The target is the glucose-specific PTS system IIA component from Lactobacillales.

Target sequence: MFSFLKKKKTVLHSPADGQLVPLTKVEDPVFSQGMMGPGIAVLPSSDDIYSPVEGTVTNVFPTKHAIGLKTKDDKDVLLHFGIDTVELKGEGFEVFVDVDDKVQTDTLLARMDRAYLKEHEKADTLMVLFPEEKEFPTVEEKTVKANDELFELD

Starting binder sequence: MSEEEALRRLLSRIMASVEILREALEAGDLDDASGDARFVEFLLKIFRRRLAEYRREQRRRRQ

Co-folded model of the target and the binder:
Amino acid sequence: MFSFLKKKKTVLHSPADGQLVPLTKVEDPVFSQGMMGPGIAVLPSSDDIYSPVEGTVTNVFPTKHAIGLKTKDDKDVLLHFGIDTVELKGEGFEVFVDVDDKVQTDTLLARMDRAYLKEHEKADTLMVLFPEEKEFPTVEEKTVKANDELFELD
Amino acid sequence: MSEEEALRRLLSRIMASVEILREALEAGDLDDASGDARFVEFLLKIFRRRLAEYRREQRRRRQ
Repeated sequence: MFSFLKKKKTVLHSPADGQLVPLTKVEDPVFSQGMMGPGIAVLPSSDDIYSPVEGTVTNVFPTKHAIGLKTKDDKDVLLHFGIDTVELKGEGFEVFVDVDDKVQTDTLLARMDRAYLKEHEKADTLMVLFPEEKEFPTVEEKTVKANDELFELD
Repeated sequence: MSEEEALRRLLSRIMASVEILREALEAGDLDDASGDARFVEFLLKIFRRRLAEYRREQRRRRQ
């Protein structure tokens, strides 16, 4: 018996508690001018970072400043922790997943030690980026909790 | 900030990522080096796309 597999559409959830803001509010032109693709930013109020999408882990960078994901409908996602945090060389981050792990929107991916980032003068802004997408919903600022459903993406 | 400034900052991020790759390779951390190389490649892909777009915009303005 054959079945046709339908690609499950991506539903974007907040990765953390905090303030949802559009990428244009991020104080780094690489993100705010869409060089990394469209997406969202969250100004976090806690250290725990959950998966913003259902999918598979495609990259865990050795510097732990970002995690790559692939959604069920083949979207590439970059979850980026802070700004210029690659320079911390992994200090201040703990990652709980590996490449090829399946994740749900309630999967704890990482902890970002925001006190450590502040001590080292790094912004703790979280960004969920879709490098290959050309269109994205308008993002309105609001208070969010981890796992809050935000958008369904086409 | 201008598109040129954003390109310069992205280039700086690429350079920092290459340095991390070099350090991983020198330490013999080959799995780390492989992941670092993929990140550099990803950033370069973005840089090339955005540079091409910028070059097109500069040509359009001269017309």

Every structure and binding outcome described here is a computational prediction, not a measurement.

## Trial 1: Leu21 to Val

Changing binder Leu21 to Val gives much higher predicted affinity, and this design becomes the baseline. Neither side chain, on helix 1, makes steady contact with the target. Binder Ala6 picks up target Gln33, but the contacts do not explain so large a gain.

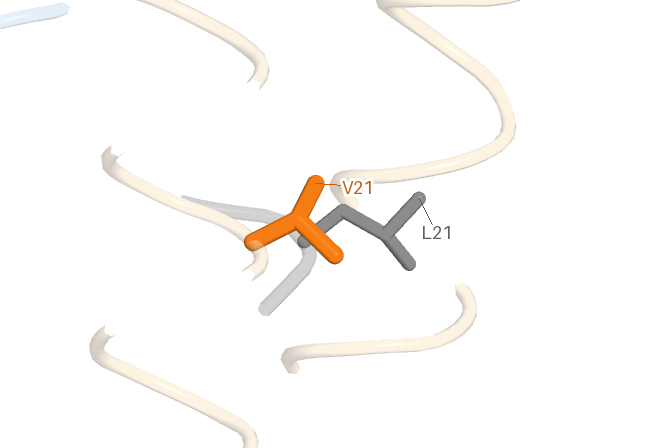
Leu21 to Val, with the old side chain gray and the new one orange; target residues, blue in close-ups, are too distant to appear. Here and below, any dashes link polar atoms that lie close in one sampled model; some don't hold up in repeat predictions, and the text doesn't count them.

## Trial 2: Arg9 to Asn

With Asn replacing binder Arg9, the model finds binding far less likely. On helix 1, arginine forms salt bridges with target Asp28 and Asp84 and lies against Pro29 and Val30. The variant cannot be placed reliably, perhaps because short, neutral asparagine supplies neither the reach nor the charge.

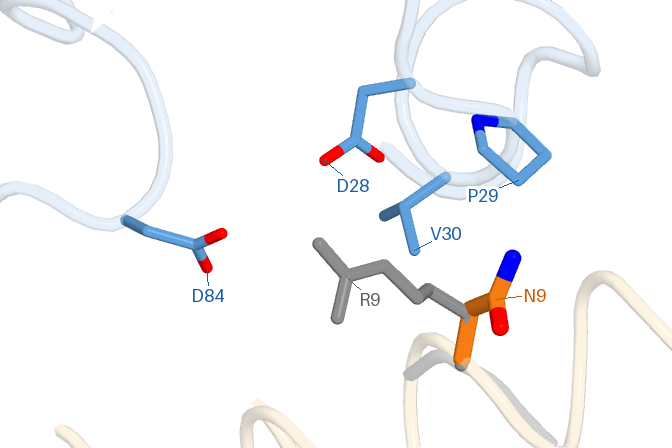
Arg9 to Asn, overlaid on the earlier design's pose, with target Asp28, Pro29, Val30 and Asp84.

## Trial 3: Phe42 to Val

Mutating binder Phe42 to Val is predicted to be damaging. From helix 2, the ring meets a hydrophobic patch formed by target Met36, Leu78 and Pro131. Valine makes no steady contact, apparently being too short. A new salt bridge between binder Lys45 and target Glu132 does not compensate.

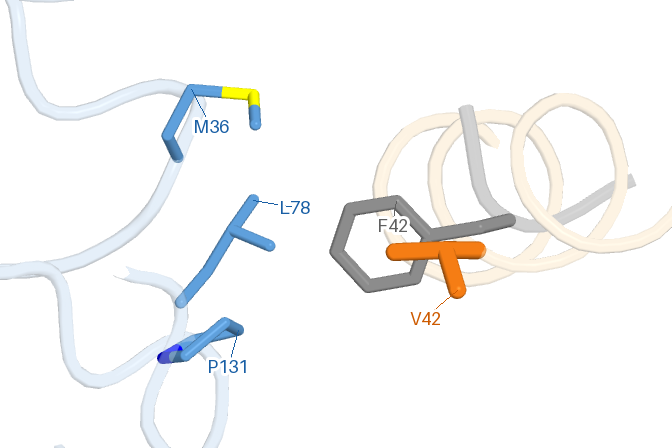
Phe42 to Val, with target Met36, Leu78 and Pro131.

## Trial 4: Phe39 to Ile

Predicted affinity is far lower when binder Phe39 becomes Ile. This helix 2 ring rests against target Phe61, His65 and Val86, and without it the model finds no dependable binding arrangement. Isoleucine is also hydrophobic, so the site probably needs a broad aromatic face.

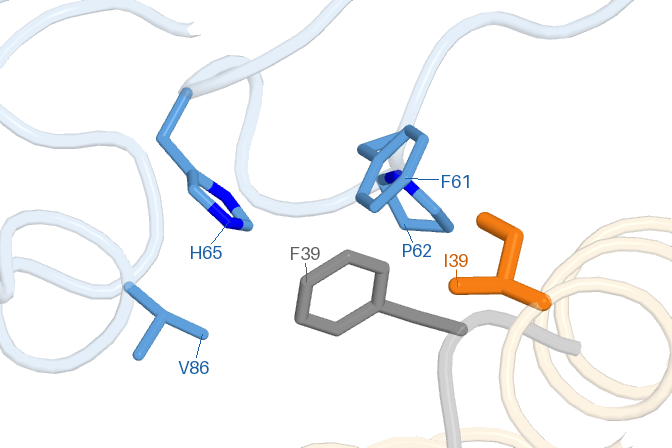
Phe39 to Ile, with target Phe61, Pro62, His65 and Val86.

## Trial 5: Asp32 to Glu

Binder Asp32 to Glu is predicted to be severely damaging. The aspartate, on helix 2, sits against target Pro62, while the variant's placement is uncertain. Charge is unchanged, so the extra methylene may be hard to accommodate, though the contacts cannot confirm this.

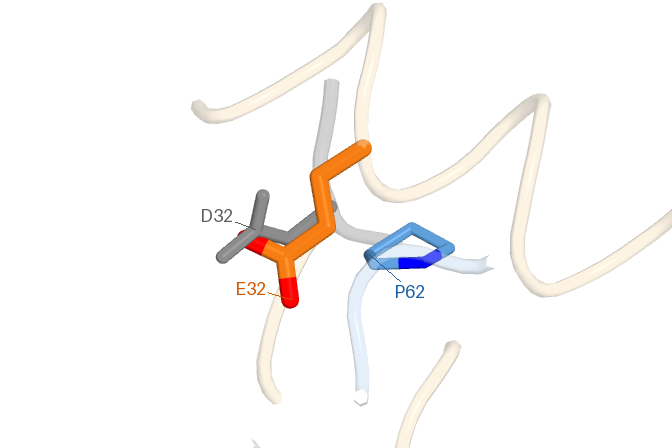
Asp32 to Glu, with target Pro62.

## Trial 6: Phe42 to Ala

A binder with Ala in place of Phe42 is much less likely to bind, by the model. No reliable complex emerges once the ring that covers target Met36, Leu78 and Pro131 is gone. Alanine fares worse than valine did, suggesting that the penalty grows as this side chain shrinks.

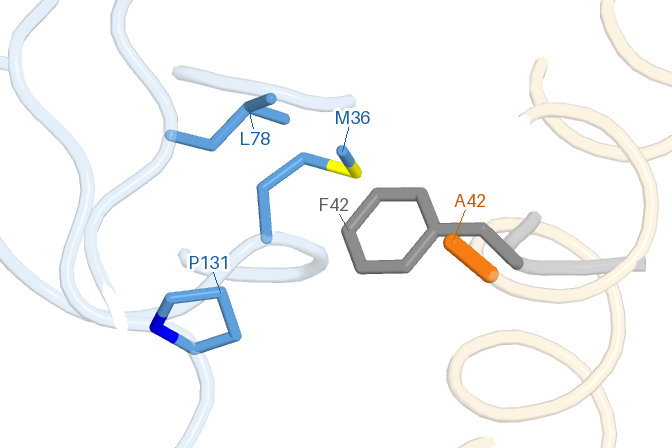
Phe42 to Ala, with target Met36, Leu78 and Pro131.

## Trial 7: Ile46 to Val

Shortening binder Ile46 to Val lowers predicted affinity. On helix 2, isoleucine touches target Met36; valine keeps that contact and adds Met35, while binder Ala6 loses target Gln33. These shifts give no clear explanation, though a smaller side chain may bury less hydrophobic surface.

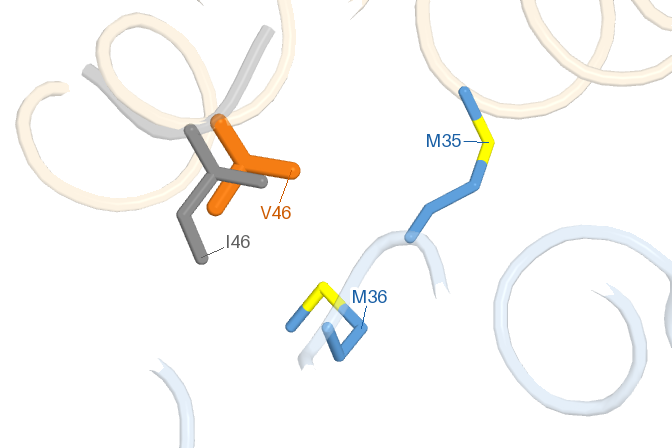
Ile46 to Val, with target Met35 and Met36.

## Trial 8: Arg50 to Asn

Replacing binder Arg50 with Asn is predicted to be advantageous, and the mutation joins Val21 in the baseline. Both side chains, on helix 2, lie against target Met35 and hydrogen-bond to its backbone. Asparagine may do this at less cost in flexibility. Binder Lys45 also gains a salt bridge to target Glu132, although that alone did not rescue trial 3.

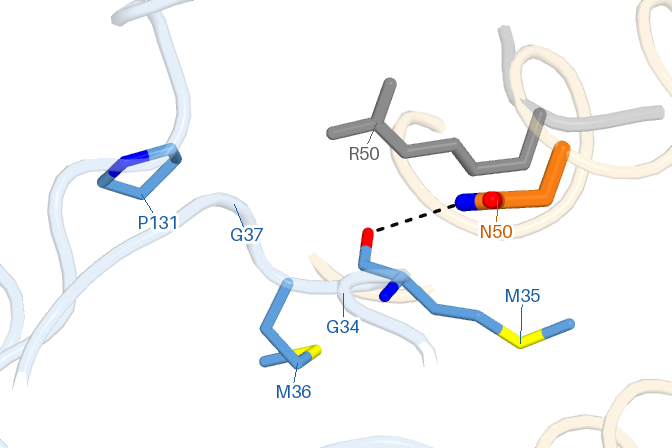
Arg50 to Asn, with target Gly34, Met35, Met36, Gly37 and Pro131.

## Trial 9: Glu23 to Val

Binder Glu23 to Val makes binding less likely in the model. The helix 1 glutamate forms a salt bridge with target Lys89, whereas valine has no lasting target contact. Losing the charge pair is the likely cost.

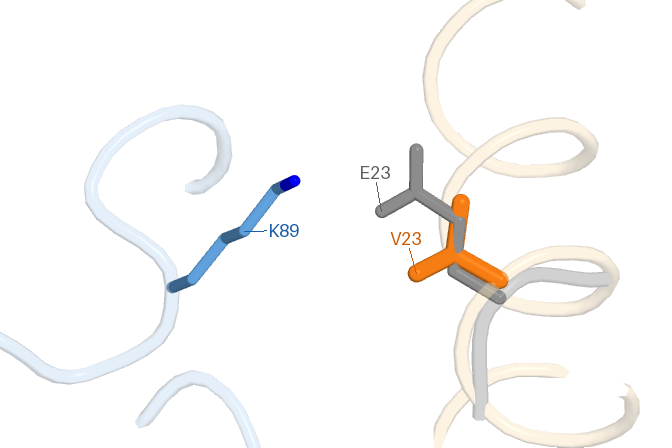
Glu23 to Val, with target Lys89.

## Trial 10: Ile46 to Phe

Phe in place of binder Ile46 is predicted to be tolerated, with no clear gain, so the baseline keeps Ile. The ring retains target Met36 and reaches Pro131, but binder Phe42 loses Pro131 in turn. Extra bulk seems mainly to redistribute the packing.

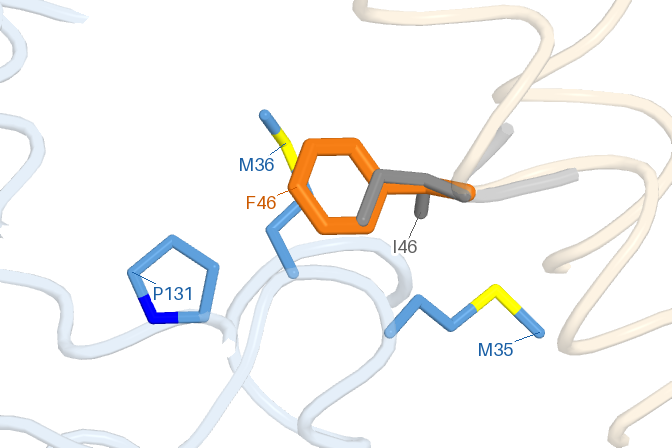
Ile46 to Phe, with target Met35, Met36 and Pro131.

## Trial 11: Arg9 to Gly

Predicted affinity falls sharply when binder Arg9 becomes Gly. In this baseline, arginine lies along target Pro29 and Val30 without a steady salt bridge; glycine only grazes Val30. Together with trial 2, this suggests that the long side chain matters for packing, beyond its charge. Glycine may also destabilize the helix.

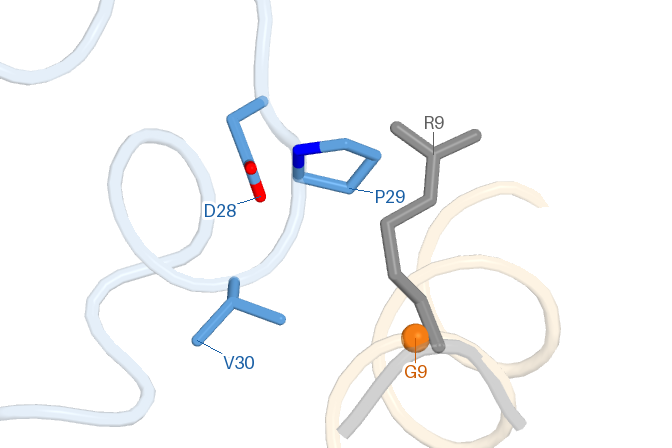
Arg9 to Gly, with target Asp28, Pro29 and Val30.

## Trial 12: Arg13 to Asn

Swapping binder Arg13 for Asn is predicted to be damaging. This helix 1 arginine forms salt bridges with target Asp28 and Asp84, while asparagine merely brushes Val30 and Asp84. Binder Arg9 takes over the bridge to Asp84, but the acidic patch seems to favor keeping both arginines.

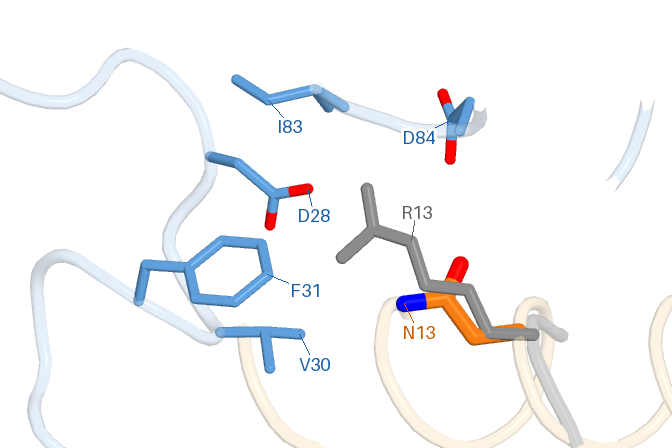
Arg13 to Asn, with target Asp28, Val30, Phe31, Ile83 and Asp84.

## Trial 13: Arg38 to His

Binder Arg38 to His leaves predicted affinity about the same, and the baseline stands. Arginine, on helix 2, only skims target Asn59, whereas histidine hydrogen-bonds to it. The bond may add little because it replaces bonds to water.

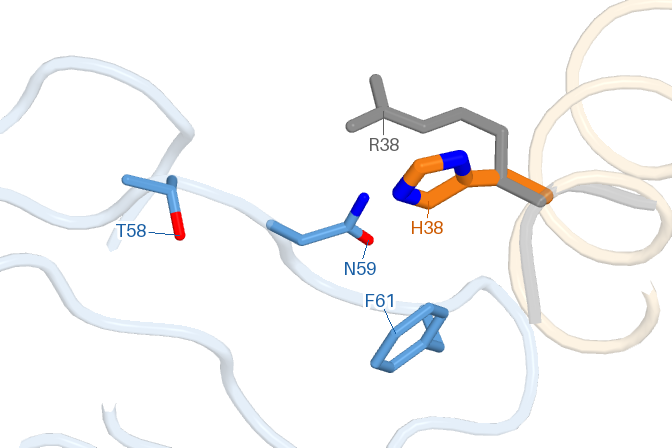
Arg38 to His, with target Thr58, Asn59 and Phe61.

## Trial 14: Phe39 to Trp

With Trp replacing binder Phe39, predicted affinity is higher, and this mutation enters the baseline. The larger ring keeps target Phe61 and His65 and extends to Leu78 and His80, although binder Ile20 loses target Thr63. Given the isoleucine result, a wide aromatic surface appears to fill this site best.

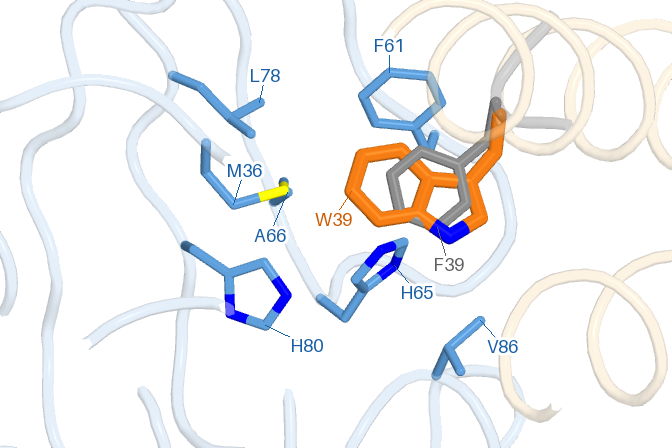
Phe39 to Trp, with target Met36, Phe61, His65, Ala66, Leu78, His80 and Val86.

## Trial 15: Asp36 to Asn

The model predicts that binder Asp36 to Asn is tolerated, without improving on the baseline. Both side chains rest against target Pro62 from helix 2. They are similar in shape, so the negative charge appears dispensable.

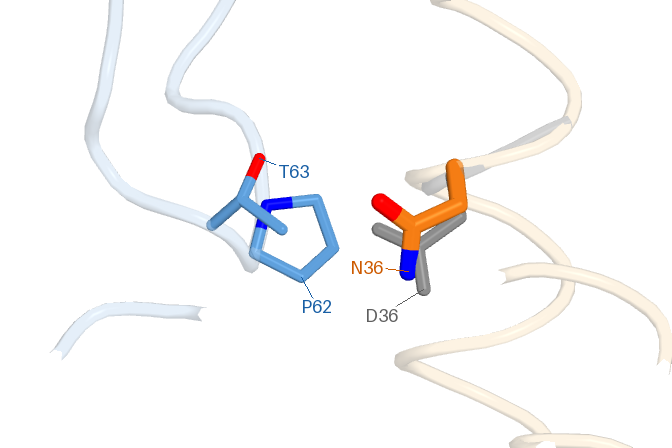
Asp36 to Asn, with target Pro62 and Thr63.

## Trial 16: Arg38 to Glu

Mutating binder Arg38 to Glu makes binding about as likely as before, by the model, and is not carried forward. Glutamate hydrogen-bonds to target Asn59, where arginine only brushes Asn59 and Phe61. Binder Arg9 also loses its bridge to target Asp28. Such indifference to a charge reversal suggests a peripheral position.

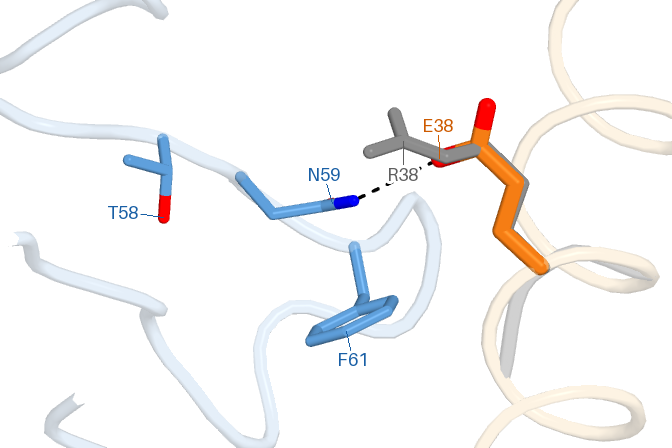
Arg38 to Glu, with target Thr58, Asn59 and Phe61.

## Trial 17: Arg13 to Phe

Predicted affinity is lower with Phe in place of binder Arg13. The ring settles against target Val30 and Phe31 but gives up the salt bridges to Asp28 and Asp84. Binder Arg9 again bridges to Asp84, and binder Phe42 loses target Met36. As with asparagine, the new contacts seem unable to replace the positive charge.

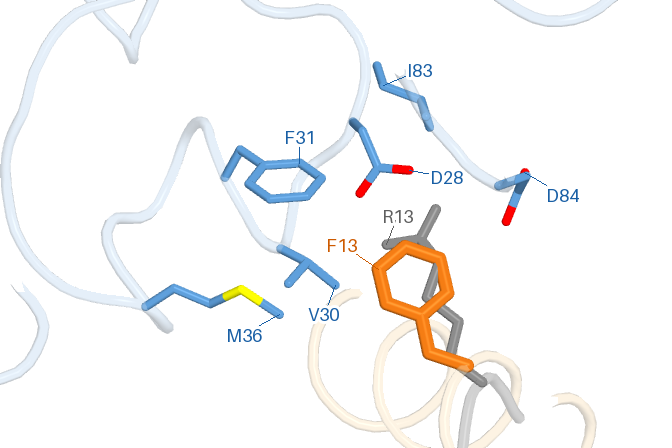
Arg13 to Phe, with target Asp28, Val30, Phe31, Met36, Ile83 and Asp84.

## Trial 18: Arg38 to Thr

Binder Arg38 to Thr is predicted to be tolerated but brings no benefit, so Arg stays. Each makes only glancing contact with target Asn59 and Phe61, consistent with a position that contributes little.

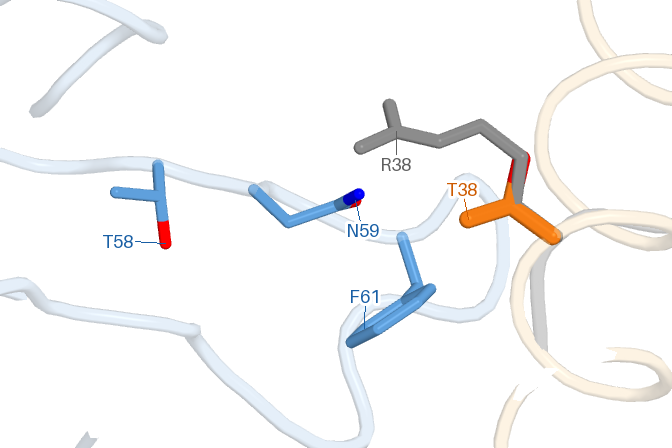
Arg38 to Thr, with target Thr58, Asn59 and Phe61.

## The final design

The best design carries Leu21 to Val, Arg50 to Asn and Phe39 to Trp. Its predicted affinity is far higher than the starting binder's, and its interface is modelled with confidence.

Final binder sequence: MSEEEALRRLLSRIMASVEIVREALEAGDLDDASGDARWVEFLLKIFRRNLAEYRREQRRRRQ

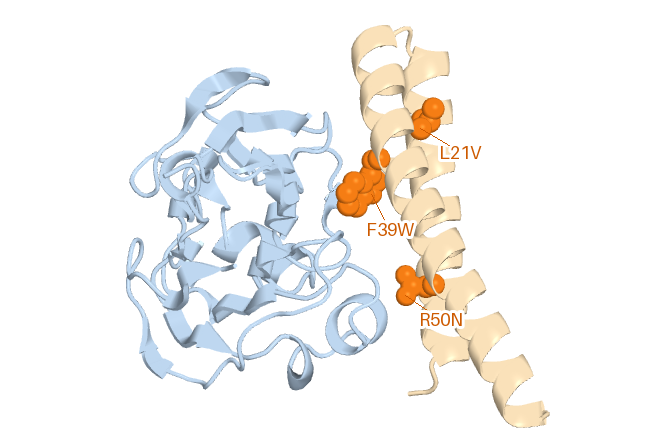
The final complex, with the target pale blue, the binder pale orange and the side chains that differ from the start as orange spheres.

## What this target wants

On helix 2, the predictions favor large aromatics: binder Trp39 against target Phe61, His65, Leu78 and His80, and binder Phe42 against target Met36, Leu78 and Pro131. Binder position 46 suits Ile or Phe beside target Met36. Asn is favored over Arg at binder position 50, by the backbone of target Met35.

On helix 1, they favor long, charged side chains: binder Arg9 and Arg13 at the target surface spanning Asp28, Pro29, Val30 and Asp84, and binder Glu23 opposite target Lys89. Val is strongly preferred to Leu at binder position 21, for reasons the contacts leave open.

Binder position 38 accepts varied polar residues, and position 36 takes Asp or Asn. The predictions argue against shrinking binder residues 39, 42 or 46, removing the charges at 9, 13 or 23, or lengthening Asp32 beside target Pro62.